# Mutating a minibinder against a YchJ-like protein

The target is a bacterial YchJ-like middle NTF2-like domain-containing protein.

Target sequence: MLTEPCPCQSKKNYQDCCQRYHKDPSKVPTTEHLLRARYTAFVYKLPNFIKQTMIEPALKAYDENFILHSPAQWKSLRILNKDKGGEFDNEGTIQFIVTCLETKESTKPFSVKENSLFKRINGFWVYEKALSIENNPISN

Starting minibinder sequence: GVTVEDLQKLPGVRVYAVIFGNLLILFIRDKDTGEPVASIAIQLDDPKKPEILEEVYEQLKEYIKKKQ

This is the structural model for those sequences.
Amino acid sequence: MLTEPCPCQSKKNYQDCCQRYHKDPSKVPTTEHLLRARYTAFVYKLPNFIKQTMIEPALKAYDENFILHSPAQWKSLRILNKDKGGEFDNEGTIQFIVTCLETKESTKPFSVKENSLFKRINGFWVYEKALSIENNPISN
Amino acid sequence: GVTVEDLQKLPGVRVYAVIFGNLLILFIRDKDTGEPVASIAIQLDDPKKPEILEEVYEQLKEYIKKKQ
């Protein structure tokens, strides 16, 4: 884990990338750093960081057991676009794709595309909600 | 109303529910072929979640019927 490449695909090892934010969420400087740290927290099943970096309405529905017991294998994160979310901003959005094998036995991953809204609350970046999601609906 | 458990009982498909961010994501595969049928994301706090689940249920029933 510590000497592995960070799952967020920044090309840094975890200890030099998202681990510092998992230890101290107040140090997250931008929305991109938050997205990468939250993604990595889903990969490593770190529910405390996930909970600490979200607000209502999503926080109301949060259940750490879904995180801890999830069979999902998150495979990649690709950032497509960013609006604001820099060190001096108080909000920003990021459009990204994640890929997932929903179980270890799956061989063909799903992709999920989201445009996410982030806000700075009392100096801390937090995830608020998905502004849009590209679903793959049931085809006939 | 229709629950995730109801979807998971449908024959001919496998339905997995996963949380990511503010989303409940349903990953749905054909049980026989393993091919993706759908991935459907619902915001956890969406007041229309019951209606969306019912629509997914009906659409999956149609998919299963057409396979037979």

All structures and outcomes here are computed predictions, and none has been confirmed by experiment.

## Round 1: F20M and S39E

With F20M and S39E, the binder is predicted to hold the target far less firmly than the starting design does. On the binder's first strand, F20 sits among target Y39, F42, W74, F96 and V98. On the third, S39 lies against target F110 and hydrogen-bonds to N136. The variant cannot be placed reliably, so the lost ring and the added charge are both suspects. The starting sequence remains the working design.

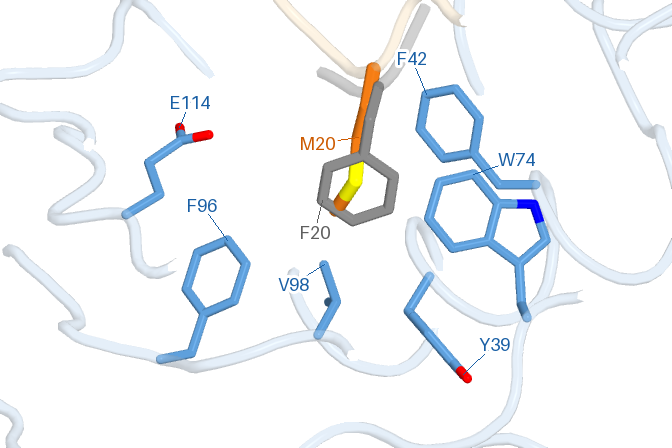
F20M near target Y39, F42, W74 and F96, with the old side chain gray, the new one orange and target residues blue. The close-ups each come from a single predicted structure, whose polar contacts are dashed; the discussion ignores those that don't recur across predictions.

## Round 2: I25M and R29T

For the I25M and R29T variant, the predicted verdict is an impaired binder. Both positions lie on the second strand, where I25 touches target V112 and R29 forms a salt bridge with target E102. Threonine is short and uncharged and cannot make that bridge, but the variant's placement is uncertain and methionine may share the blame. Neither mutation is kept.

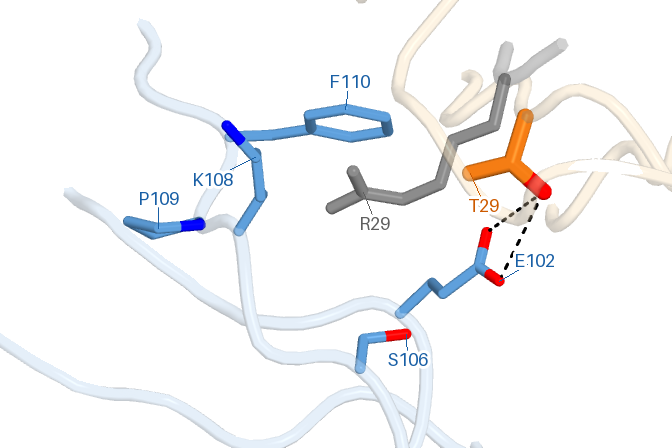
R29T near target E102, K108 and F110.

## Round 3: A38I and Q43W

Computationally, the binder carrying A38I and Q43W binds much less favorably than the working design. On the third strand, A38 meets target P137 and I138, while Q43 hydrogen-bonds to the backbone of target A130. Either larger side chain could crowd the interface, although there is no dependable model to show it. The pair is discarded.

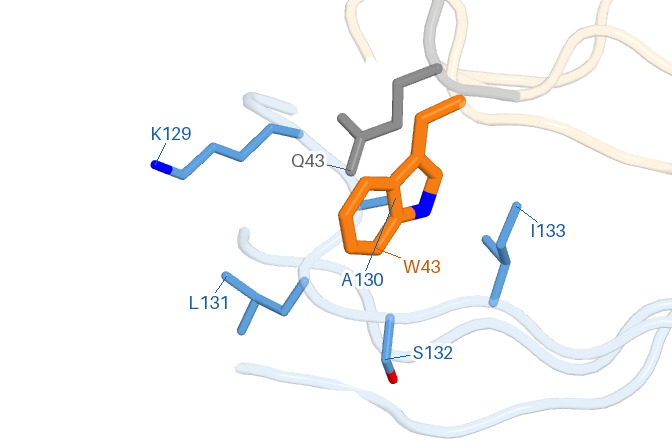
Q43W near target A130, S132 and I133.

## Round 4: L44M and Q59L

After L44M and Q59L, predicted affinity worsens. Binder L44, in a loop, touches target A61, and binder Q59, on the second helix, touches target I138. These contacts do not explain the loss, and the new ones are uncertain. The working design stands.

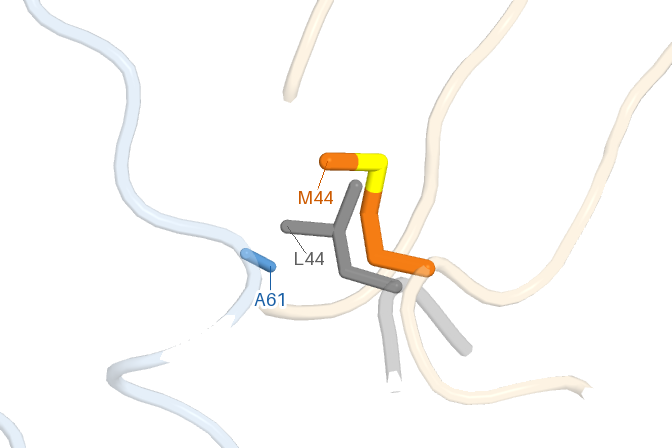
L44M beside target A61.

## Round 5: R29Q and V56I

Together, R29Q and V56I are predicted to be detrimental to binding, and are dropped. V56, on the binder's second helix, only grazes target I138. Glutamine, like threonine, removes the charge that pairs R29 with target E102. That is a plausible cause, but the mutation is not tested alone and the complex is not modelled with confidence.

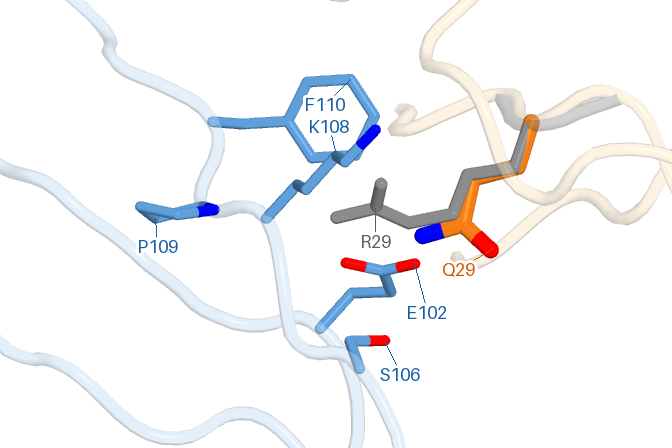
R29Q, with the variant laid onto the earlier design's pose, near target E102, K108 and F110.

## Round 6: L23N and Q43R

With L23N and Q43R, the binder is expected to hold the target about as firmly as before. Asparagine at second-strand position 23 touches target I133, as leucine does. R43 gives up glutamine's hydrogen bond to target A130 and hardly reaches that residue, which suggests the bond is dispensable. With no gain, the working design is unchanged.

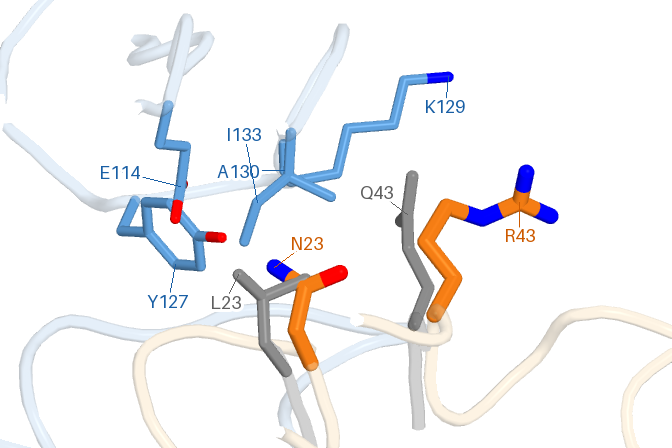
L23N and Q43R near target E114, A130 and I133.

## Round 7: S39F and D45L

The S39F and D45L variant is modelled as a weaker binder and is set aside. Binder S39 pairs backbone to backbone with target N136, and loop residue D45 rests on target P57. A phenyl ring may be too large where the backbones approach so closely, but without a reliable structure this remains a conjecture.

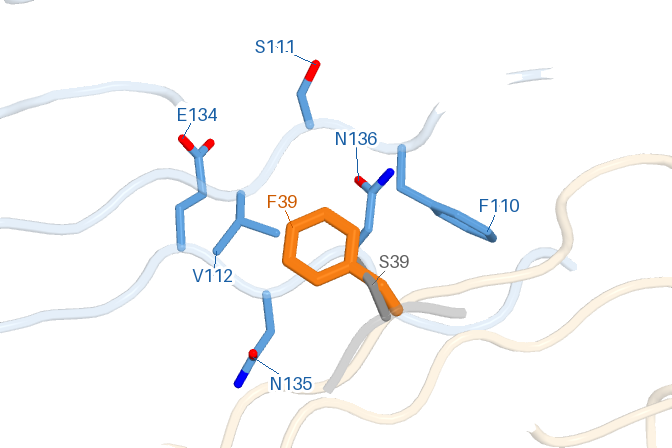
S39F near target F110, V112 and N136.

## Round 8: I19E and G21N

In the computation, the binder carrying I19E and G21N binds more favorably than the working design. Glutamate at first-strand position 19 keeps isoleucine's contact with target F66 but loses I67. In the adjoining loop, G21 only skims the target, whereas N21 hydrogen-bonds to target R38 and E114 and lies against Y127.

An amide can both donate and accept hydrogen bonds, which suits a site bearing opposite charges. These bonds offer a likely explanation, though the two mutations are not separated. Both enter the working design.

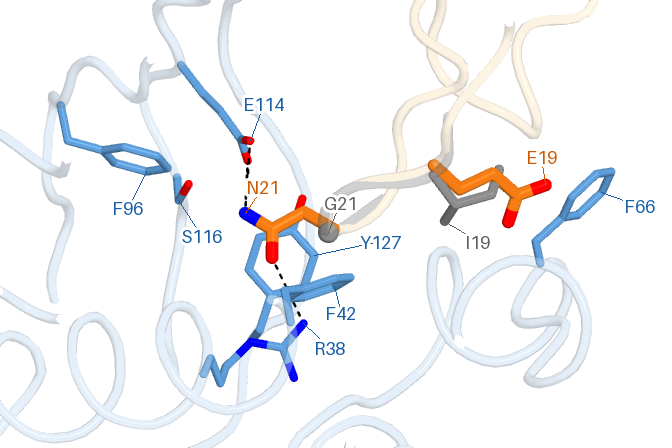
G21N and I19E near target R38, F66, E114 and Y127.

## Round 9: N21L and I28F

After N21L and I28F, predicted affinity falls sharply. L21 touches target F42, F96 and Y127 but cannot hydrogen-bond to R38 or E114, and binder F20 loses contact with target F96. Second-strand position 28 only brushes target F110 with either side chain. The added nonpolar contact at position 21 seems a poor exchange for the polar bonds, although I28F could also contribute. Both are rejected.

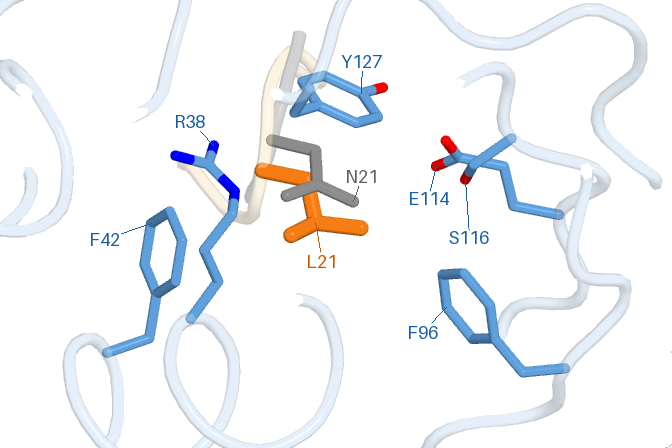
N21L near target R38, F42, F96, E114 and Y127.

## Round 10: N21Y and Q43F

Applied to the working design, N21Y and Q43F are predicted to be severely detrimental to binding, and neither is retained. Bulky rings replace the amides that hydrogen-bond to target R38 and E114 from position 21 and to A130 from position 43. No trustworthy arrangement emerges, so crowding and lost bonds are only possible causes.

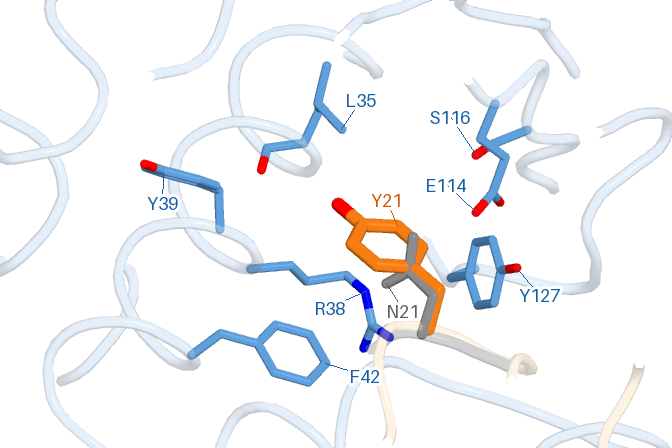
N21Y near target R38, F42, E114 and Y127.

## Round 11: F20L and I40L

With F20L and I40L, the binder is predicted to grip the target less firmly. L20 still reaches target F42 and W74 but loses Y39, F96 and V98. On the third strand, L40 gains contact with target P137, where isoleucine had only glancing contacts nearby. Other contacts shift too, but a reasonable inference is that leucine underfills the aromatic pocket. The working design keeps F20 and I40.

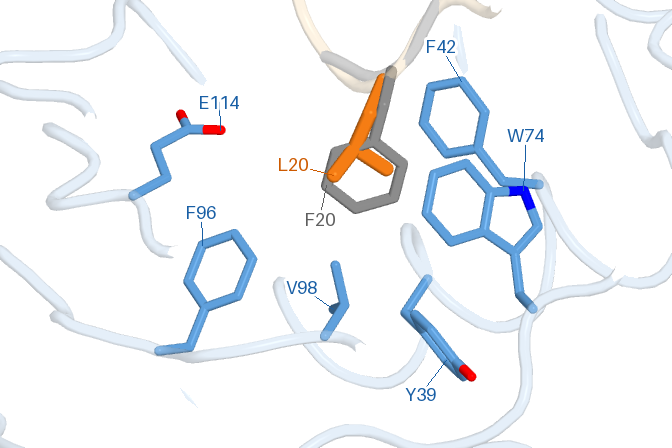
F20L among target Y39, F42, W74, F96 and V98.

## Round 12: E19Y and R29K

For E19Y and R29K, the computed verdict is a roughly equivalent binder, and the pair is not adopted. Y19 touches target F66, as glutamate does. K29 loses arginine's contacts with target S106, K108 and F110 but preserves the salt bridge to E102. Set beside the threonine and glutamine variants, this suggests that positive charge is what matters most at position 29.

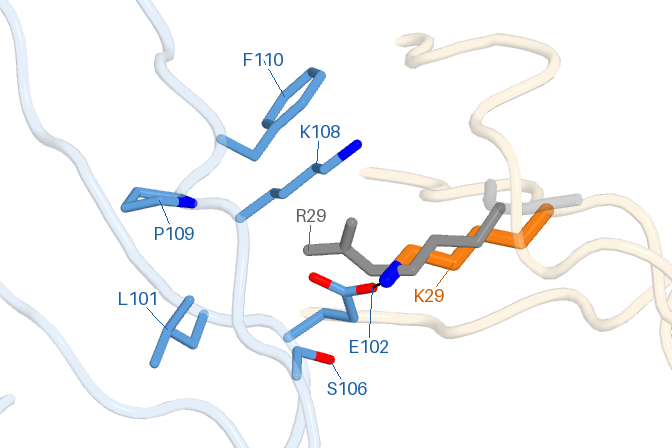
R29K near target E102, S106, K108 and F110.

## Round 13: S39A and L44K

Computationally, the binder carrying S39A and L44K binds better than the working design. A39 gives up serine's side-chain hydrogen bond to target N136 but keeps the backbone pairing and the contact with F110. K44 still touches target A61 and adds a hydrogen bond to its backbone. The gain may come from that bond, from alanine's fit beside an aromatic ring, or from both. Both mutations are carried forward.

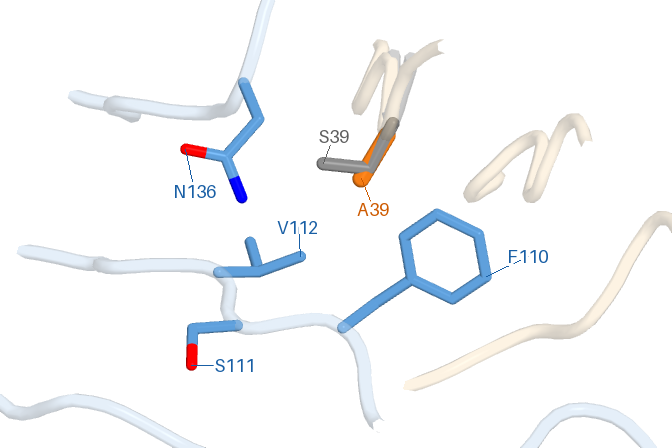
S39A near target F110 and N136.

## Round 14: N22H and D45E

After N22H and D45E, modelled affinity is far lower, and the pair is discarded. Loop residue N22 lies against target A58 and Y127. Histidine extends to target K129 and A130 and hydrogen-bonds to Y127, yet binder N21 and L23 lose their packing against target E114. E45 only skims target P57. The larger ring may unsettle the loop, costing more than its new contacts supply.

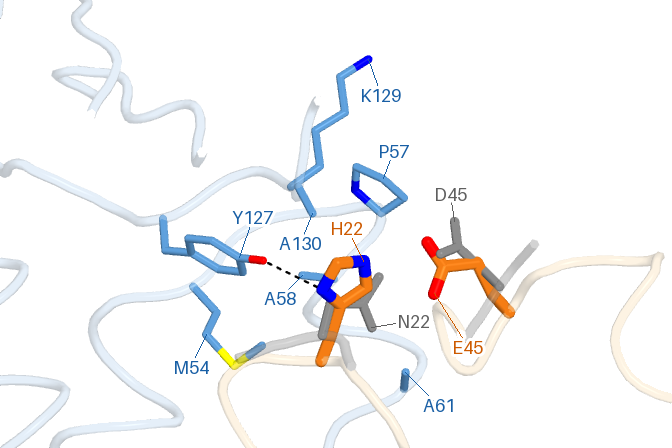
N22H and D45E near target P57, A58, Y127 and A130.

## Round 15: D45E and Q59R

Together, D45E and Q59R are predicted to be about neutral for binding, and are not kept. Here E45 maintains contact with target P57. R59 adds a hydrogen bond to the backbone of target I138, while binder V37 loses touch with that residue. Since D45E is tolerated in this pairing, N22H is the likelier cause of the previous loss.

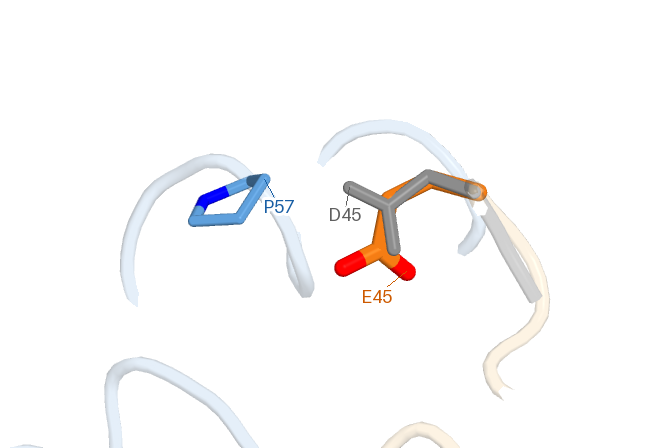
D45E beside target P57.

## Round 16: Y16R and Q43I

With Y16R and Q43I, the binder is predicted to hold the target more firmly. On the first strand, Y16 touches target E102 and T103, whereas R16 touches P71 and forms a salt bridge with E102. Binder R29 keeps its own bridge but loses target K108 and F110.

I43 trades the hydrogen bond to target A130 for packing across A130, S132 and I133, and its branched side chain suits a strand. Charge pairing and broader packing may both help, and both mutations are kept.

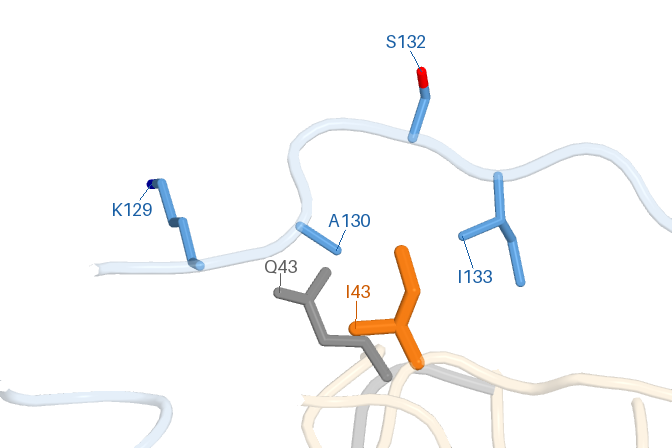
Q43I near target A130, S132 and I133.

## The resulting design

The best design carries Y16R, I19E, G21N, S39A, Q43I and L44K. It is predicted to bind far better than the starting design, and its interface is modelled with confidence.

Final sequence: GVTVEDLQKLPGVRVRAVEFNNLLILFIRDKDTGEPVAAIAIIKDDPKKPEILEEVYEQLKEYIKKKQ

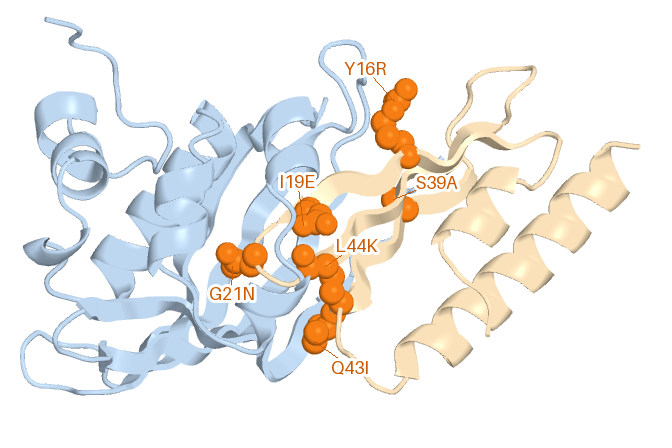
The final complex, with the target pale blue, the binder pale orange and the side chains that differ from the start as orange spheres.

## What this target wants from a binder

The predictions favor an aromatic anchor beside a compact polar loop. Binder F20 fills the pocket of target Y39, F42, W74, F96 and V98, N21 hydrogen-bonds to target R38 and E114, and N22 lies against target Y127. They also favor positive side chains at binder positions 16 and 29, facing target E102. Along the third strand and its following loop, the preferred residues are a small alanine at 39 against target F110, isoleucine at 43 against target I133, and lysine at 44 reaching the backbone of target A61. Position 19 appears more permissive.

The predictions disfavor methionine or leucine at binder position 20, leucine or tyrosine at 21, histidine at 22, uncharged residues at 29, large residues at 39 and aromatic rings at 43. Because every mutation is tested with a partner, each of these preferences remains an inference.